Student: What makes this site hard to bind?

Tutor: It mixes two kinds of surface. Greasy target side chains such as Phe61, Ala62, Phe152 and Phe156 want oily partners shielded from water, while charged ones close by, among them Asp46, Arg54, Glu55, Lys64 and Lys155, want polar or oppositely charged partners. A binder has to serve both at once.

Student: The target is a methylated-DNA--protein-cysteine methyltransferase from Undibacterium luofuense, an enzyme family that repairs alkylated DNA. The binder is an 88-residue miniprotein.
Target sequence: MQKFFSEFSTPVGVLTLVATERALGGVFFERHAHFQGMAKMQRADDLPVFGMLREQLTEYFAGKRSSFSVPLDLSAGTVFQQQVWRLLAEIPYGKTLSYAGLAEKLANPKAVRAVGAANGRNPFSILLPCHRVIASDGRLTGYAGGLENKAFLLKFEASNQQLFAE
Starting binder: GVTEVEILGKKVKIGEELIPLPFVLAELEPEELPKLEEKREEAYKKAEEIKEELERKGFEVEYEIYVEEPSRNRAVIIVIFYIRPRKQ

Predicted complex (target, then binder):
Amino acid sequence: MQKFFSEFSTPVGVLTLVATERALGGVFFERHAHFQGMAKMQRADDLPVFGMLREQLTEYFAGKRSSFSVPLDLSAGTVFQQQVWRLLAEIPYGKTLSYAGLAEKLANPKAVRAVGAANGRNPFSILLPCHRVIASDGRLTGYAGGLENKAFLLKFEASNQQLFAE
Amino acid sequence: GVTEVEILGKKVKIGEELIPLPFVLAELEPEELPKLEEKREEAYKKAEEIKEELERKGFEVEYEIYVEEPSRNRAVIIVIFYIRPRKQ
Repeated sequence: MQKFFSEFSTPVGVLTLVATERALGGVFFERHAHFQGMAKMQRADDLPVFGMLREQLTEYFAGKRSSFSVPLDLSAGTVFQQQVWRLLAEIPYGKTLSYAGLAEKLANPKAVRAVGAANGRNPFSILLPCHRVIASDGRLTGYAGGLENKAFLLKFEASNQQLFAE
Repeated sequence: GVTEVEILGKKVKIGEELIPLPFVLAELEPEELPKLEEKREEAYKKAEEIKEELERKGFEVEYEIYVEEPSRNRAVIIVIFYIRPRKQ
């Protein structure tokens, strides 16, 4: 199936957007662990799903959106990865969950290491909020887009959650 | 402590840490896009006025302006303020 890409400038830098015709395949930071690049993708700035994503990202960074509704294609992940990624969407804006807490939600509390690895492989930056998963002691221990971006997103959401929680 | 201020009609709580607070300064429709540069200059002037007003009230303020173009037919100018009380 043909994959398409576009780019979008944001407060956290230029994001690479990846999709098939009707669903997102990923949102990646400029420097992003595990992202293989766009070598076999066609640039398609006018793809409707990218337009939908750009509008929602614009609203997110304007402090006017707390969640996303762009269709996501999770099929590149293993069954386990997809389970983890779907649970990420349940972590509320401005809140965090520990890696152990995420493993508990999978009813597999012994899988903390594997959950962390799956979290780090999430291809849907911001939209599936892997930045909201932190160590039990509150440390930011890793992020595919870099710890500066993780810290910014967490502070941004914490500052602005007062606008959505009323 | 926490200080409450109003910025562009929105009540916000300012703690002791410098935190990012976003606001929309302009939303440009297709007929306004030829004026994007003018609107960006107006946004910097407005952000600077807000910064100066807050500084007179005892805050430390920085800002960054972002021009987002979600489509060819639209631009949104966002300011992110970084604000904390200045202690003296």

Tutor: The structures and the verdicts on binding are all computed; no measured affinity supports any of them. Each variant is compared with the running best, and replaces it only if it is predicted to bind better.

Student: Start with binder Glu69, in a loop, which makes only marginal contact with target Phe8 and Arg54. State whether the mutation Glu69 to Asp is favourable or unfavourable for binding.

Tutor: Unfavourable, by a large predicted margin, so the starting design remains the running best. The model no longer places the binder reliably, leaving no contacts to interpret. Asp keeps the negative charge and is just one carbon shorter, so the size of the drop is unexplained.

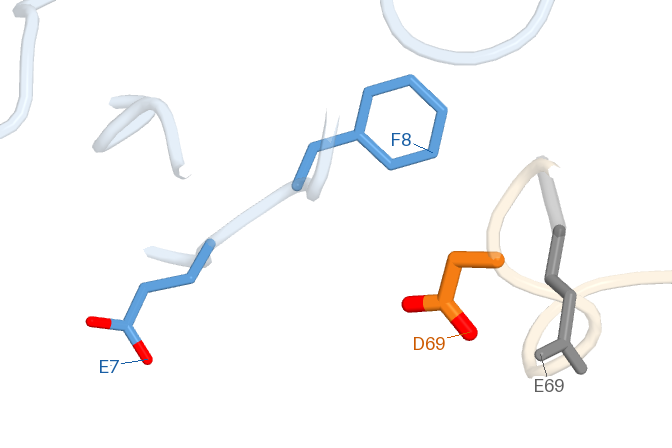
Glu69 to Asp, laid onto the earlier design's pose, with the old side chain in gray, the new one in orange and target residues Glu7 and Phe8 in blue. Only one of the repeated predictions is pictured each time, with dashes for its possible hydrogen bonds; the discussion ignores those that don't recur across predictions.

Student: Next is binder Ile78, on a strand, resting against target Phe61 and Ala62. Is the Ile78 to Met variant a stronger binder?

Tutor: No, it's predicted to be plainly weaker, and Ile78 stays. Met still covers Phe61 and Ala62, but the backbone hydrogen bond from binder Pro20 to target Ser159 disappears. Perhaps the longer, more flexible Met fits this patch less neatly.

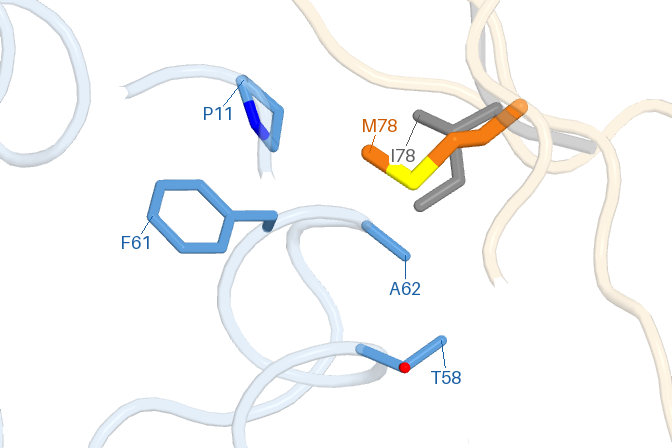
Ile78 to Met, with target residues Pro11, Thr58, Phe61 and Ala62.

Student: Binder Tyr66 sits on the neighbouring strand, its ring against target Pro11. What's the binding verdict on Tyr66 to Leu?

Tutor: Unfavourable: much weaker predicted binding, so Tyr66 is kept. Again the model finds no dependable placement, and no new contacts can be read. Leu is oily but has no aromatic ring, and the loss of that broad, flat surface against Pro11 may be what hurts.

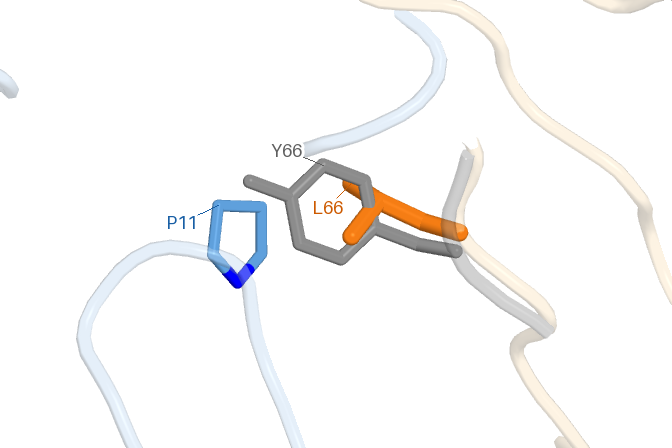
Tyr66 to Leu, with target residue Pro11.

Student: Binder Pro70, in a loop, lies against target Arg54 and Glu55, and its backbone hydrogen-bonds to Arg54. Could you say whether Pro70 to Gly is a favourable change for binding the target?

Tutor: No, unfavourable, and the predicted loss is large. Pro70 stays. The binder's placement becomes uncertain here too. Gly has no side chain to cover Arg54 and Glu55, and it makes a loop more flexible, so a loosened loop is a plausible cause.

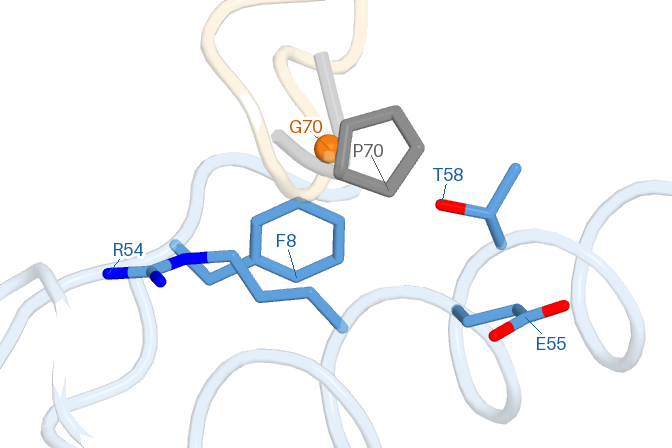
Pro70 to Gly, with target residues Phe8, Arg54, Glu55 and Thr58.

Student: Binder Glu27, near the end of a strand, forms a salt bridge with target Lys64. State whether Glu27 to Thr is favourable or unfavourable for binding.

Tutor: Unfavourable, with much weaker binding predicted; Glu27 remains. Thr27 has no lasting contact with the target, and Pro20's backbone hydrogen bond to Ser159 is lost as well. Thr carries no charge, so Lys64 probably goes without its partner.

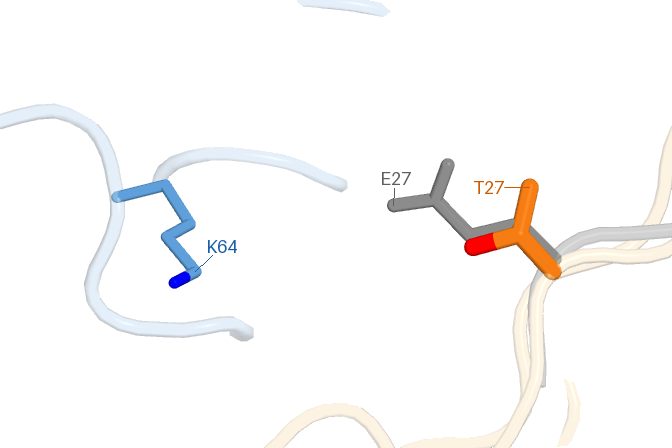
Glu27 to Thr, with target residue Lys64.

Student: Binder Pro22 is on that same strand, against target Ala62, Phe156 and Asn160. Is the Pro22 to Gly variant a stronger binder?

Tutor: Yes, plainly stronger by prediction, and it becomes the running best. The side-chain packing goes, but the backbones of Gly22 and Pro20 now both hydrogen-bond to Asn160, and binder Leu21 packs there too. Pro20's bond to Ser159 and Pro70's to Arg54 are lost in exchange. Removing the bulky ring may let this strand sit closer to the polar Asn160.

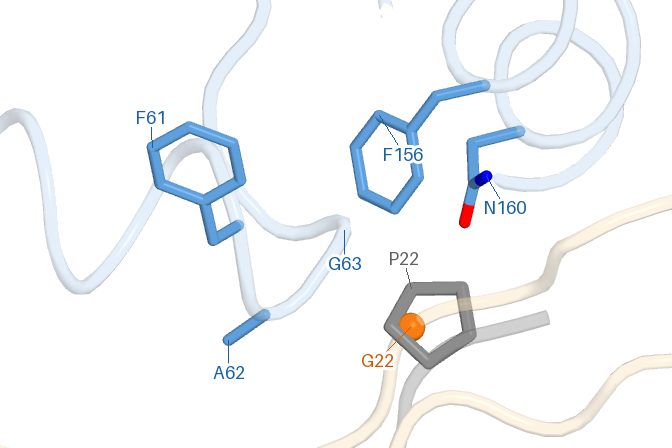
Pro22 to Gly, with target residues Phe61, Ala62, Gly63, Phe156 and Asn160.

Student: With Gly22 in place, Pro70 still covers Arg54 and Glu55, though without its backbone bond. What's the binding verdict on Pro70 to His?

Tutor: Unfavourable: the predicted binding is far weaker, and Pro70 stays. His70 leans on target Glu55 and Thr58, and Tyr66 picks up Thr10. However, two salt bridges vanish: Glu27 with Lys64, and Arg72 with Asp46. The bulkier, polar ring probably disturbs the loop, at the expense of its charged neighbours.

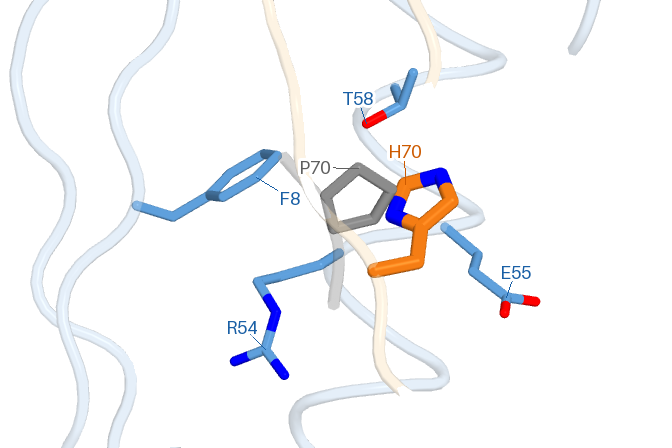
Pro70 to His, with target residues Phe8, Arg54, Glu55 and Thr58.

Student: Back to Ile78, over target Phe61 and Ala62. Could you say whether Ile78 to Asn is a favourable change for binding the target?

Tutor: No, unfavourable, with a large predicted loss, so Ile78 is kept. Asn78 touches only Ala62; the contact with Phe61 is gone. Pro70's backbone bond to Arg54 returns, but that doesn't rescue the variant. A polar side chain is a poor match for a greasy patch.

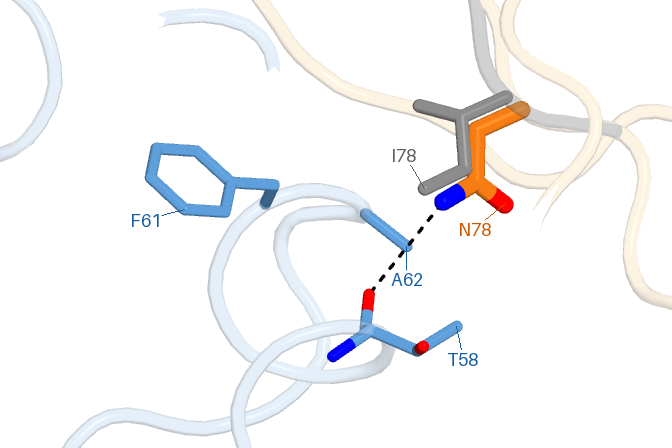
Ile78 to Asn, with target residues Thr58, Phe61 and Ala62.

Student: Binder Ile19 is on the strand that holds Gly22, and packs against target Ser159. State whether Ile19 to Leu is favourable or unfavourable for binding.

Tutor: Neither; it looks neutral in the predictions, and the running best keeps Ile19. Leu19 makes the same contact with Ser159. The two side chains are equally oily and the same size, so a small effect is unsurprising.

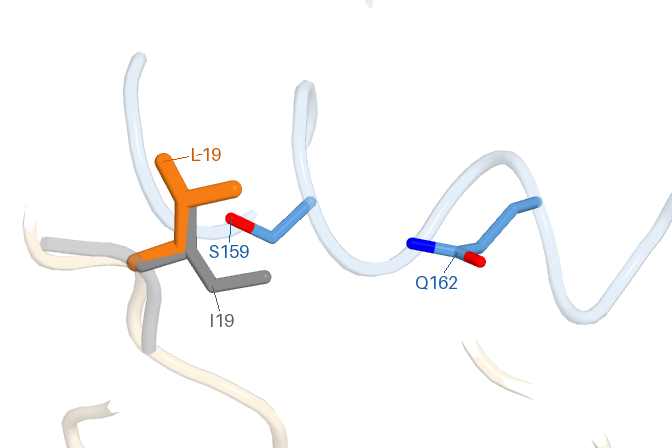
Ile19 to Leu, with target residues Ser159 and Gln162.

Student: One residue along, binder Pro20 packs on target Phe152, Lys155 and Phe156, and its backbone bonds to Asn160. Is the Pro20 to Ile variant a stronger binder?

Tutor: Yes, it's predicted to be plainly stronger, and it becomes the running best, now with both Ile20 and Gly22. Ile20 keeps all three packing contacts, and its backbone bonds to both Ser159 and Asn160. Nearby, binder Glu17 gains a salt bridge with Lys155, Leu18's backbone bonds to Lys155, and Tyr66 reaches Thr10. Only Lys10's contact with Leu163 is lost. Ile is oily, like Pro, but sits more comfortably in a strand, which may help the whole edge settle.

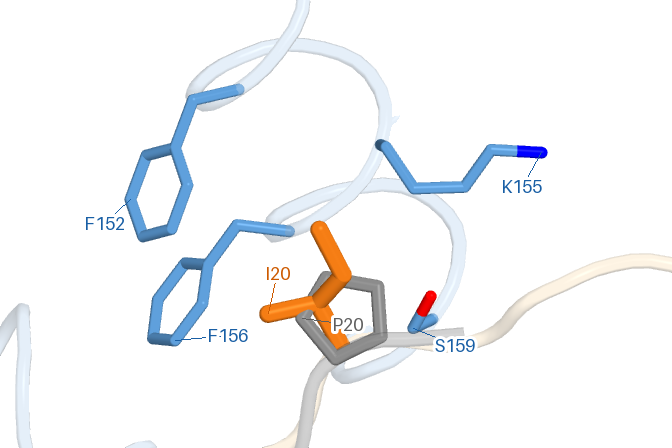
Pro20 to Ile, with target residues Phe152, Lys155, Phe156 and Ser159.

Student: Glu69 again, still only grazing Phe8 and Arg54. What's the binding verdict on Glu69 to Arg?

Tutor: Indifferent: no real change is predicted, and Glu69 stays. Arg69 grazes the same two residues. Pro70 gains a contact with Thr58 but loses its backbone bond to Arg54. Even reversing the charge matters little here, which makes the earlier Asp result harder still to explain.

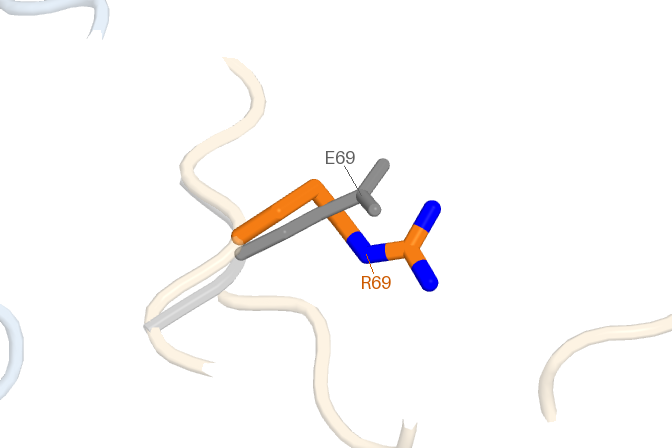
Glu69 to Arg, with no target residue close enough to be drawn.

Student: Binder Arg72, in the same loop, forms a salt bridge with target Asp46. Could you say whether Arg72 to Thr is a favourable change for binding the target?

Tutor: No, unfavourable: binding is predicted to be plainly weaker, though this is not among the largest losses. Arg72 stays. Thr72 has no lasting target contact. It is short and uncharged, so it likely can't replace the attraction to Asp46.

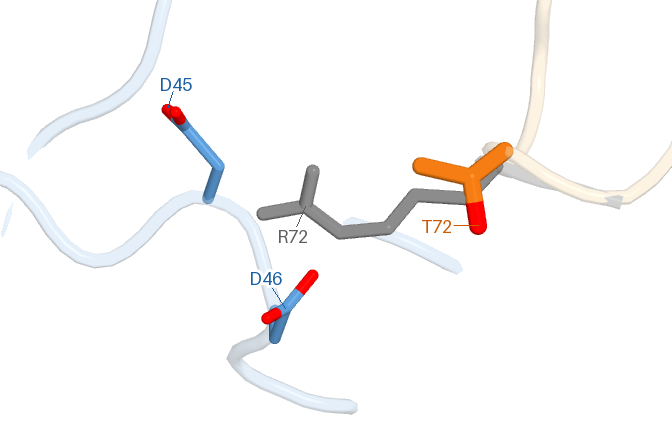
Arg72 to Thr, with target residues Asp45 and Asp46.

Student: Now Glu27, the partner of Lys64, changes to an oily residue. State whether Glu27 to Leu is favourable or unfavourable for binding.

Tutor: Unfavourable, with a large predicted loss, so Glu27 is kept. Leu27 finds no steady contact. Also lost are Leu18's backbone bond to Lys155, Phe23's packing on Leu163 and Tyr66's on Thr10. As with Thr, the missing negative charge is the likeliest reason.

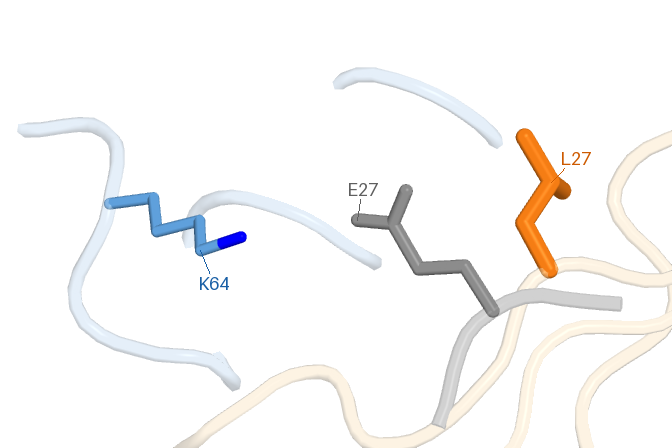
Glu27 to Leu, with target residue Lys64.

Student: Binder Ser71 sits between Pro70 and Arg72 but has no steady target contact. Is the Ser71 to Ala variant a stronger binder?

Tutor: No, it's predicted to bind about as well, and Ser71 stays. Ala71 just brushes Arg54, while Tyr66 loses Thr10. Ser71 had little contact to lose, which fits the small effect.

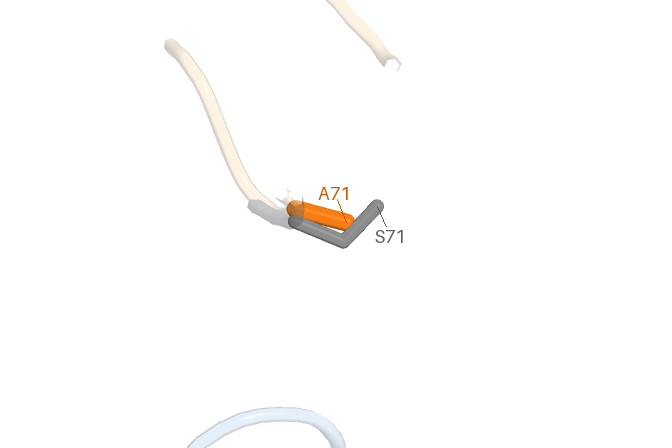
Ser71 to Ala, with no target residue close enough to be drawn.

Student: In the running best, Pro70 has its backbone bond to Arg54 again, besides covering Arg54 and Glu55. What's the binding verdict on Pro70 to Arg?

Tutor: Unfavourable: much weaker binding is predicted, and Pro70 remains. Arg70 does form a salt bridge with Glu55, but the binder shifts on the target, and the salt bridges of Arg72 with Asp46 and Arg74 with Glu55 both break. A third positive side chain may crowd the two already there.

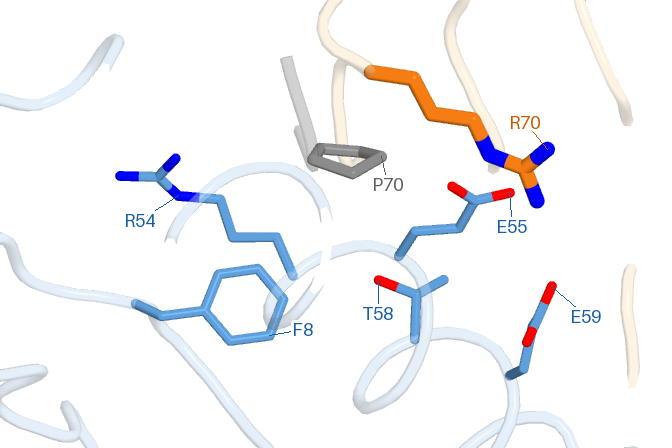
Pro70 to Arg, with target residues Phe8, Arg54, Glu55, Thr58 and Glu59.

Student: Could you say whether Pro70 to Lys, at the same spot, is a favourable change for binding the target?

Tutor: No, unfavourable, and again the predicted loss is large. Lys70 packs on Glu55 without a salt bridge, and the Arg72 and Arg74 salt bridges are lost once more. The same crowding of positive charge would fit. Pro70 stays.

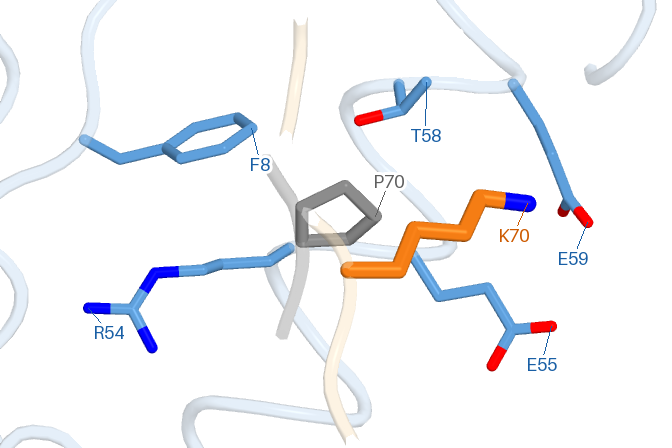
Pro70 to Lys, with target residues Phe8, Arg54, Glu55, Thr58 and Glu59.

Student: So which design comes out on top?

Tutor: The one carrying Pro22 to Gly and Pro20 to Ile, predicted to bind far better than the start.
Final binder: GVTEVEILGKKVKIGEELIILGFVLAELEPEELPKLEEKREEAYKKAEEIKEELERKGFEVEYEIYVEEPSRNRAVIIVIFYIRPRKQ

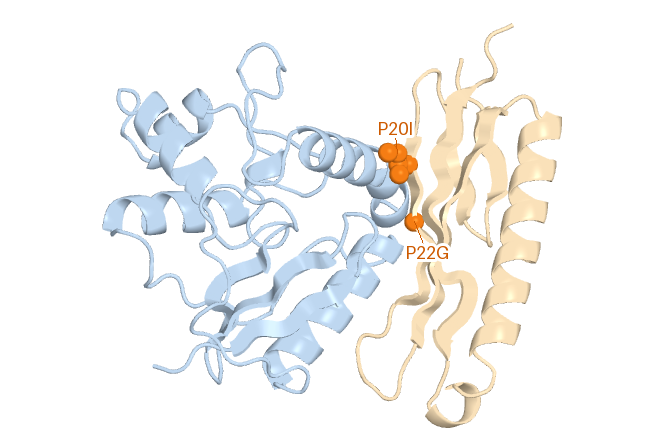
The whole final complex, with the target in pale blue, the binder in pale orange and the side chains that differ from the start as orange spheres.

Student: What does this target want from a binder, then?

Tutor: The predictions favour a strand edge along target Ser159 and Asn160 that bonds through its backbone. Gly suits position 22, and an oily, strand-friendly Ile suits position 20, over Phe152 and Phe156. Position 19 accepts Ile or Leu.

Position 78 needs a compact oily side chain against Phe61 and Ala62: Met is weaker there, and polar Asn much worse. Position 66 favours Tyr over Leu, beside Pro11.

Charges need their opposites. Glu27 faces Lys64, and neither Thr nor Leu can stand in for it; Arg72 faces Asp46, and Thr falls short. Arg74 pairs with Glu55, though no mutation tests it directly.

Keep Pro70, since Gly, His, Arg and Lys are all predicted to be much worse. Position 71 tolerates Ala. Position 69 tolerates Arg yet not Asp, for reasons the contacts don't show, so treat it with caution.